The starting design is a 92-residue helical minibinder that lies against the bacterial protein AclJ mainly through its third helix.

Target sequence: MSFSDGGSDEPRRSDPGGVVDSPLGFVAEHIRRYVESGGTETEVVDGLDMLLLTTRGRRSGKRRRTALVYGLDEEGRYVLVASNGGAPADPAWYLNLLADGEVELQVGPDRFVARARRATAEEKPRLWHLMTSLWPDYDTYRAKAPREIPLVVVEPLR

Starting design: LSDLFGRYLSKEELKELFKLMLDAYKNDNFDKFLEALPYLSNYVYSDGYSKDDDEDAEMLIDFLFNFFSVSGNRKKDDFYEILSELEDFFLK

A model of the two together, with the target as the first chain:
């Protein structure tokens, strides 16, 4: 189920789907609904979709999972915005993937291993435009943030 | 909020942040509730925050913020439930 393509559930000790699912019922239930429905049970604004992103925790090595809005670029790559709502700190999922760019995505019913990286300065204007066309609030977050908000590009591994 | 809360929170700032979130909830100001939520991931105090628990807290907050930022239906009961669970998690 997890990163099984190469020996798989060895962050096995850290439980598939992560300890996050266990400590708080609200989060665990909503992730379960996404997984069981193949991504169709979300309450997002029309025109947006979410994926599940699994990163390796940069301090613990455990597999950590969150849900994110995503865009698709013309090359079929997934685009994520590390805005953290404009708060001063980068989101944990972003810091994790900087430390280890091999991640897992679940997009609807599909689960696959992928490579994540920060978008380059040359890519960012086009990808920012893509993401604000989906969710204009990203411009509001950028205006608030005391830092530059990163974009992330995720390519499936073949 | 960045003027009030920096990269790391003291225990007193954590309590102030929860008070702000509770006030936002009571006034149906869900936008302010969600604005405050990511700042919880900046704090460093609690018996529940071992090295592993710190990452659990960060990912939990990331999930809640991302899930509710784009919700097509913001239910007051959901915000009460997460406030209650967050208080238990952070303040025990």
């Amino acid at each position: 189920m997890s990163f099984s393509d190469g020996g798989s559930d060895e962050p096995r000790r850290s439980d598939p789907g992560g300890v996050v699912d266990s400590p708080l019922g609200f989060v665990a239930e909503h992730i379960r609904r996404y997984v069981e429905s193949g991504g169709t049970e979300t309450e997002v604004v029309d025109g947006l979709d979410m994926l599940l992103l699994t990163t390796r925790g940069r301090r613990s090595g455990k597999r950590r999972r969150t849900a994110l809005v995503y865009g698709l670029d013309e090359e079929g790559r997934y685009v994520l915005v590390a805005s953290n709502g404009g708060a001063p700190a980068d989101p944990a999922w972003y810091l994790n993937l900087l430390a280890d760019g091999e991640v897992e995505l679940q997009v609807g019913p599909d689960r696959f291993v992928a490579r994540a990286r920060r978008a380059t300065a040359e890519e960012k204007p086009r990808l920012w435009h893509l993401m604000t066309s989906l969710w204009p609030d990203y411009d509001t977050y950028r205006a608030k943030a005391p830092r530059e908000i990163p974009l992330v590009v995720v390519e499936p591994l073949r | 909020l960045s003027d009030l809360f920096g990269r790391y929170l003291s225990k007193e700032e954590l309590k102030e942040l929860f008070k702000l979130m509770l006030d936002a909830y009571k006034n149906d100001n869900f936008d302010k509730f969600l604005e405050a939520l990511p700042y919880l991931s900046n704090y460093v105090y609690s018996d529940g925050y071992s090295k592993d628990d710190d990452e659990d807290a960060e990912m939990l907050i990331d999930f809640l913020f991302n899930f509710f930022s784009v919700s097509g239906n913001r239910k007051k009961d959901d915000f009460y439930e997460i406030l209650s669970e967050l208080e238990d998690f952070f303040l025990k």

On helix 3, binder Glu55, Asp56 and Glu58 form salt bridges to a basic patch made by target Arg58, Arg59 and Arg64. Farther along, binder Phe63 and Phe67 meet the surface around target Phe26, Val27 and His30, while helix 5 covers target Pro23, Leu24 and Phe26. All structures and binding outcomes here are predictions, with no experimental measurements behind them.

## Design 1

The changes are P38D, N66D, V70S and S84K. Binder Pro38 grazes target Asn84, binder Asn66 rests on target Leu68, and binder Val70 contacts target Val45, Leu48, Val69 and Trp135.

In this mutant, predicted binding is roughly preserved, and the start remains the working design. Asp38 reaches target Pro88, but positions 66 and 70 keep only glancing contacts. Gains elsewhere may offset the lost packing.

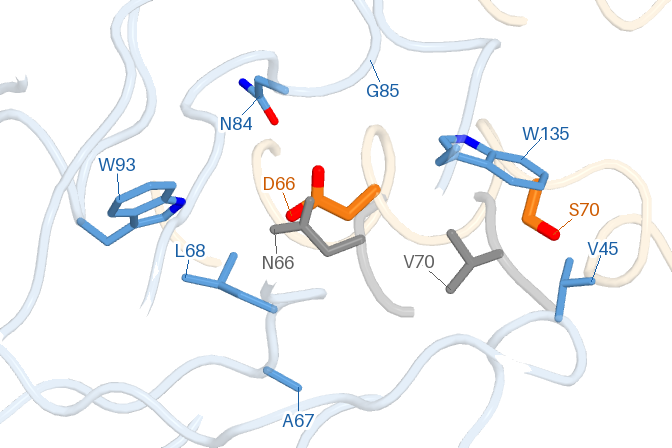
V70S and N66D near target Val45, Leu68 and Asn84, with old side chains gray, new ones orange and target residues blue. Throughout, dashed lines are the polar contacts of just the one model drawn; only those that persist from model to model count as bonds in the text.

## Design 2

Next come Y39L, D52E, S69A and D78L. Binder Asp52 pairs with target Lys62, binder Ser69 brushes target Tyr141, and binder Asp78 lies on target Phe26.

Predicted affinity worsens, so the changes are dropped. Ala69 packs against target Tyr141 and Leu78 stays on target Phe26, but Glu52 finds no steady partner. The missing salt bridge may contribute.

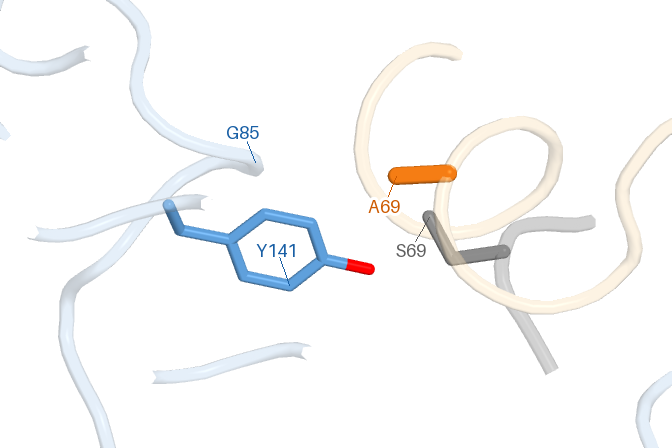
S69A beside target Gly85 and Tyr141.

## Design 3

This design combines Y39Q, N66H, F67L and E81F. Binder Asn66 touches target Leu68, while binder Phe67 and Glu81 share target Phe26.

If these changes were made, binding would probably be compromised, and none is kept. His66 hydrogen-bonds to the backbone of target Val69, but binder Leu67, Asp78 and Glu85 lose contacts with target Phe26. Loosening the hold there plausibly outweighs the new bond.

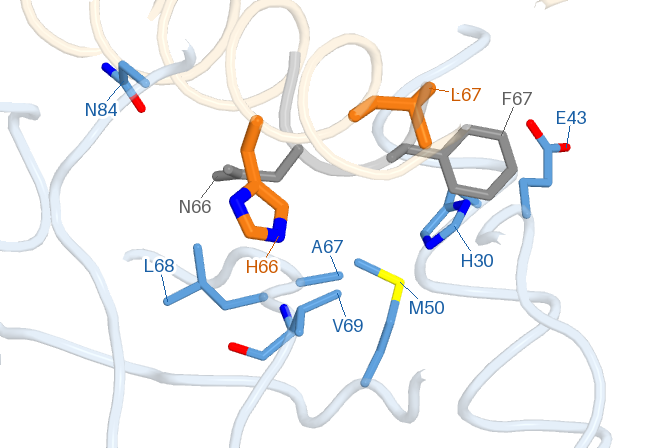
N66H and F67L among target His30, Glu43, Leu68 and Val69.

## Design 4

F63I is paired with D78V. Binder Phe63 nestles among target Val27, His30, Ile31 and Ala67, and binder Asp78 touches target Phe26.

The mutant's predicted binding is greatly diminished, and it is set aside. Val78 stays on target Phe26, whereas Ile63 keeps target Val27 but trades its other partners for Ser22 and Thr66. A branched side chain may fit this site less well than a flat ring.

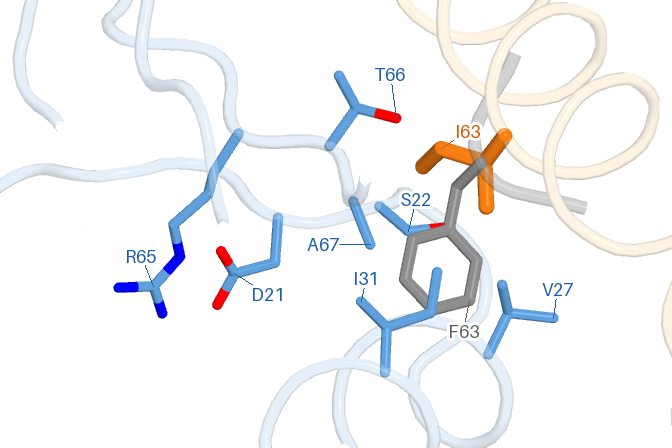
F63I among target Ser22, Val27, Ile31 and Thr66.

## Design 5

The changes are L60F, F63Y, S69A and N73H. Binder Leu60 touches target Leu24, and binder Phe63 sits against target Val27 and His30; the other two make light contact.

Modelled affinity worsens, leaving the working design unchanged. Phe60 extends to target Val27 and Tyr63 hydrogen-bonds to target His30, which binder Phe67 no longer touches. The larger side chains may displace their neighbors.

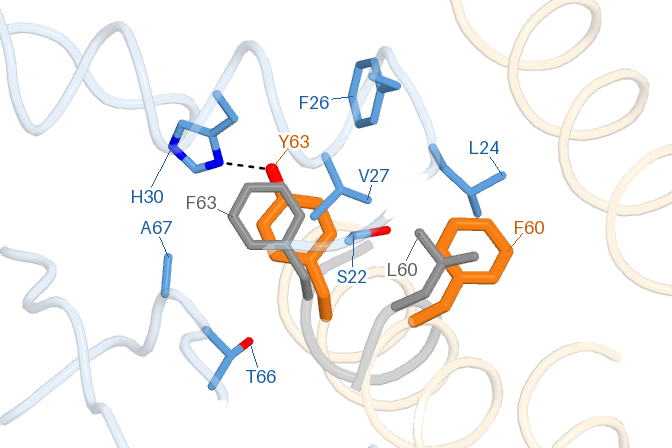
F63Y and L60F near target Leu24, Val27 and His30.

## Design 6

S2E accompanies E58F. Binder Ser2 has no steady partner, while binder Glu58 forms salt bridges with target Arg58 and Arg59.

With these changes, binding would probably be severely compromised, so both are dropped. The binder cannot be placed reliably on the target. A likely cause is that phenylalanine offers the arginines no countercharge.

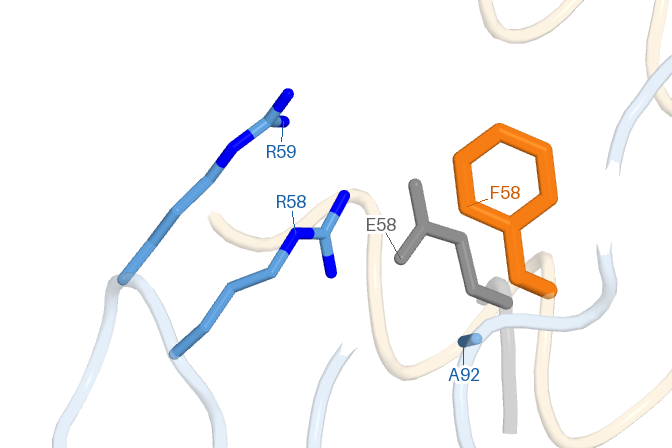
E58F beside target Arg58, Arg59 and Ala92.

## Design 7

Here the changes are S41Q and L60V. Binder Ser41 makes no lasting contact, and binder Leu60 rests on target Leu24.

This mutant has enhanced predicted binding and becomes the working design. Gln41 just reaches the target loop around Ala87 and Ala89, Val60 retains target Leu24, and binder Pro38 settles onto target Pro88. Longer reach at 41, less bulk at 60, or both may help the helices seat.

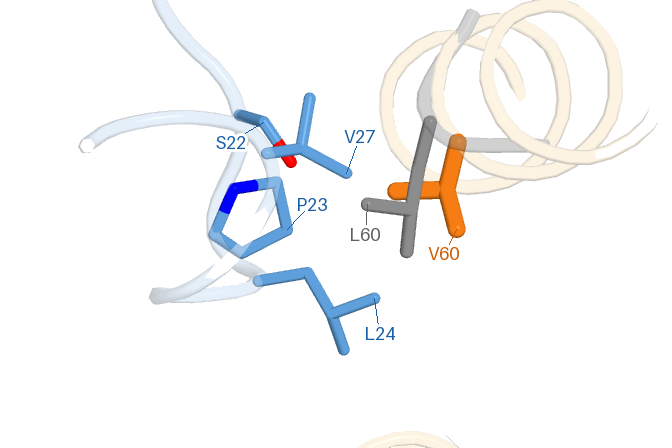
L60V near target Pro23, Leu24 and Val27.

## Design 8

S71V is combined with I82F. Binder Ser71 brushes target Val45 and Trp135, and binder Ile82 lies against target Phe26.

Computed affinity worsens, and neither change is kept. Val71 packs along target Glu43 to Val45, and Phe82 adds target Leu24 and Val27. Binder Asn66 and Val70 lose contacts, however, suggesting that the added bulk disturbs the end of helix 3.

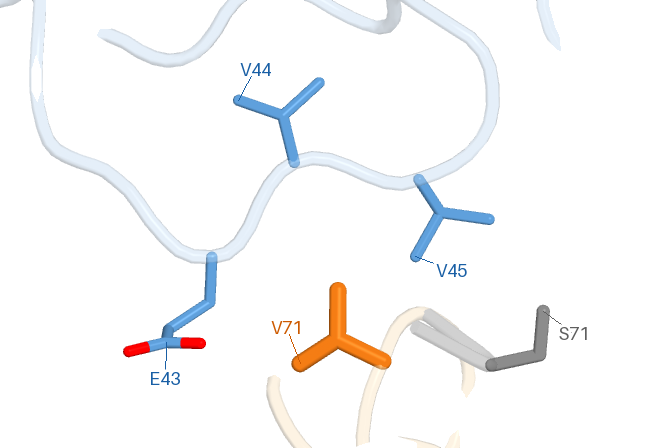
S71V near target Glu43, Val44 and Val45, with the old binder laid onto the new pose.

## Design 9

The next pair is E58N and F67G. Binder Glu58 bridges target Arg58 and Arg59, and binder Phe67 leans on target Phe26.

If both were made, binding would probably suffer greatly, so the working design stands. No dependable bound arrangement emerges. Losing the charge, losing the ring or putting flexible glycine in a helix could each be responsible.

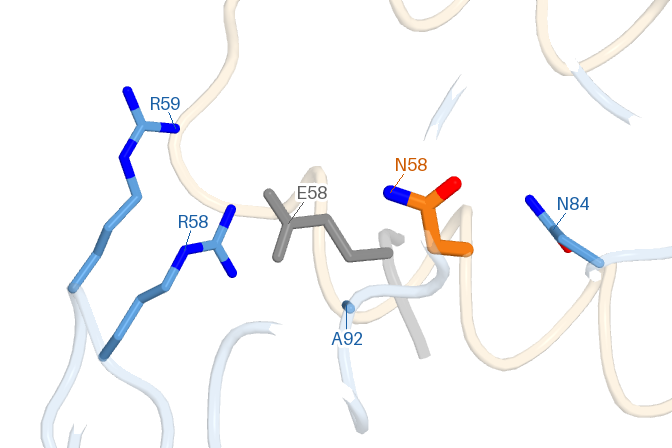
E58N near target Arg58, Arg59 and Ala92.

## Design 10

This design carries P38K, E81I, L86K and F89Y. Binder Pro38 touches target Pro88, while binder Leu86 and Phe89 share target Leu24.

Predicted binding of the mutant is sharply diminished, and it is discarded. Its placement is too uncertain for contacts to explain why, though both lysines bring charge to positions that faced nonpolar partners.

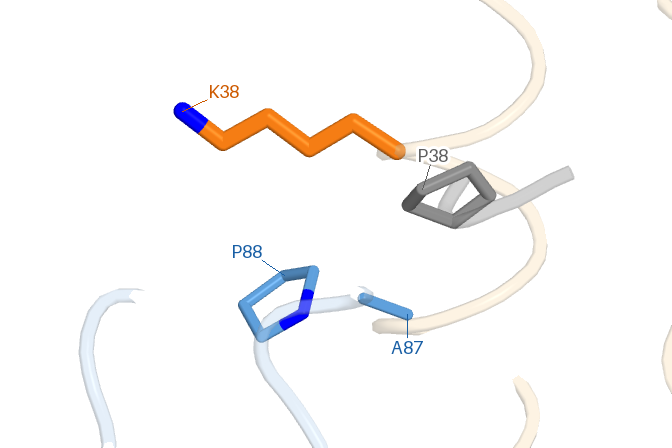
P38K near target Ala87 and Pro88, with the variant laid onto the earlier design's pose.

## Design 11

M59W comes with N66A. Binder Met59 lies on target Arg64 and Thr66; binder Asn66 touches target Leu68 and hydrogen-bonds to the neighboring Ala67 backbone.

Expected affinity worsens, and the pair is dropped. Trp59 spreads across target Asp21, Ser22, Arg64 and Arg65, but binder Glu55 stops packing against target Arg64 and Ala66 loses the hydrogen bond. Either crowding or the missing bond could account for this.

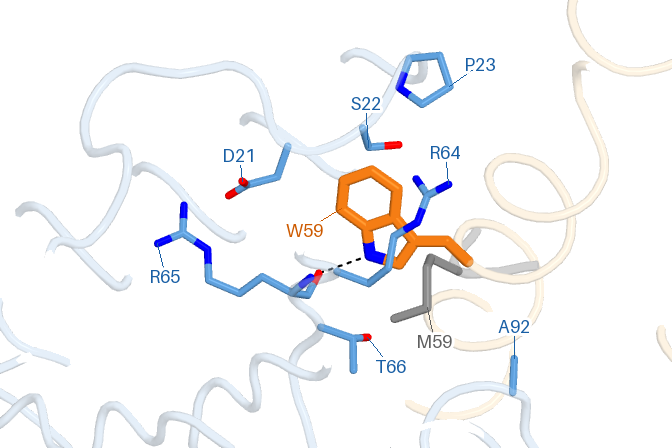
M59W among target Asp21, Ser22, Arg64 and Arg65.

## Design 12

The changes are F63H and S71R. Binder Phe63 contacts target Phe26, Val27, His30 and Ala67, while binder Ser71 skims target Val45 and Trp135.

Making them would probably improve binding, and both enter the working design. The binder shifts: His63 hydrogen-bonds to target Ser22 and the backbones of Asp21 and Arg65, and Arg71 forms a salt bridge with target Asp137. Histidine may suit this partly polar site by combining a compact ring with hydrogen bonding, although its effect cannot be separated from arginine's.

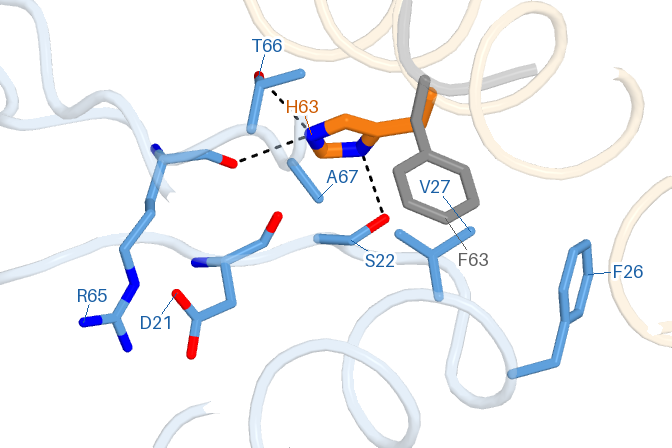
F63H among target Asp21, Ser22, Val27 and Arg65.

## Design 13

Next are L37F, N66Q, R71Y and E85R. Binder Leu37 and Asn66 make only light contact, binder Arg71 pairs with target Asp137, and binder Glu85 engages target Phe26 and the Gly25 backbone.

Predicted affinity worsens greatly, so none is retained. Tyr71 turns to target Glu43, Val44 and Val45, Gln66 still touches lightly, and Phe37 and Arg85 lack steady partners. The lost salt bridge and backbone hydrogen bond are plausible causes.

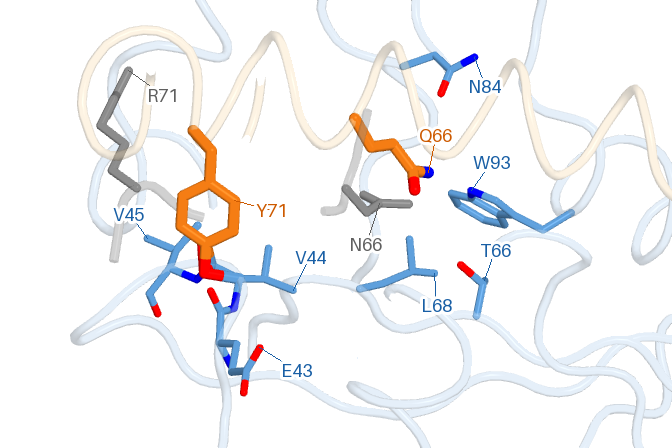
R71Y and N66Q near target Glu43, Val45, Leu68 and Asn84.

## Design 14

This design joins Q41Y, H63Q, I82F and F89Y. The outgoing residues contact target Ala89, the Ser22 region, Phe26 and Pro23, respectively.

The mutant's computed binding is much diminished, and the working design is unchanged. Tyr41 loses the hydrogen bond to the target Ala89 backbone. Gln63 still bonds to target Asp21 and Ser22 but gives up Arg65 and Thr66, suggesting that polarity alone may not replace histidine's shape.

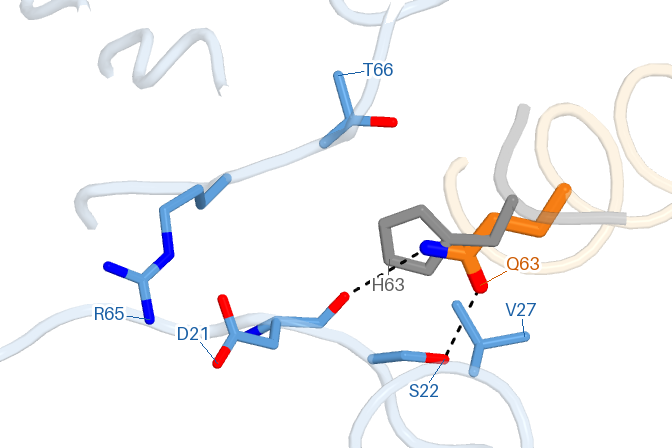
H63Q among target Asp21, Ser22, Arg65 and Thr66.

## Design 15

The changes are L34Y, P38V, M59D and N66M. Binder Leu34 touches target Gly85 and Tyr141, binder Pro38 and Met59 rest on target Pro88 and Arg64 respectively, and binder Asn66 makes glancing contact.

If these were made, binding would probably improve, and all are kept. Tyr34 hydrogen-bonds to the target Gly86 backbone and lies against target Lys144, while Asp59 hydrogen-bonds to target Ser22. Val38 and Met66 behave much like their predecessors, so the new polar contacts are a reasonable, though unisolated, explanation.

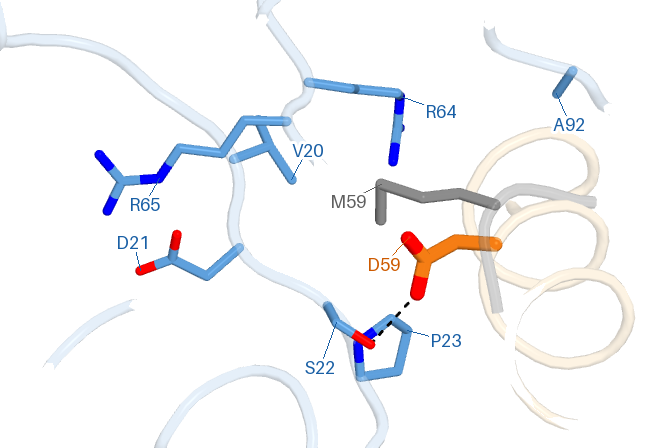
M59D near target Ser22, Pro23 and Arg64.

## What AclJ asks of a binder

Design 15 is the best overall, carrying L34Y, P38V, S41Q, M59D, L60V, F63H, N66M and S71R. Its interface is confidently modelled, and its predicted binding is far better than the start's.

Final design: LSDLFGRYLSKEELKELFKLMLDAYKNDNFDKFYEALVYLQNYVYSDGYSKDDDEDAEDVIDHLFMFFSVRGNRKKDDFYEILSELEDFFLK

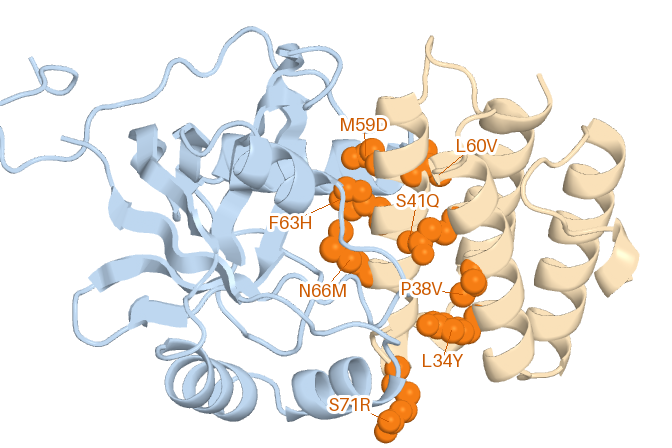
The final complex, with the target pale blue, the binder pale orange and side chains that differ from the start as orange spheres.

The predictions favor an acidic helix 3, with binder Asp54, Glu55, Asp56 and Glu58 facing target Arg58, Arg59 and Arg64. Beside these, they favor compact hydrogen-bonding side chains: in the final model, binder Asp59, Asp62 and His63 bond to target Ser22, Asn84 and Thr66, respectively. Binder Tyr34 and Gln41 reach the backbone of the target loop from Gly86 to Ala89. Nonpolar binder Val60, Phe67, Ile82 and Phe89 cover target Pro23, Leu24 and Phe26, with binder Glu85 bonding to the adjacent backbone. Arginine belongs to the favored combination at binder position 71, although its salt bridge is not evident in the final interface.

Because the changes came in groups, each rule is an inference. The predictions argue against removing the binder's acid at 58, shrinking Phe67, placing positive charge at 38, 85 or 86, and adding aromatic bulk at 59, 60 or 82, where wider contact repeatedly accompanies weaker predicted binding.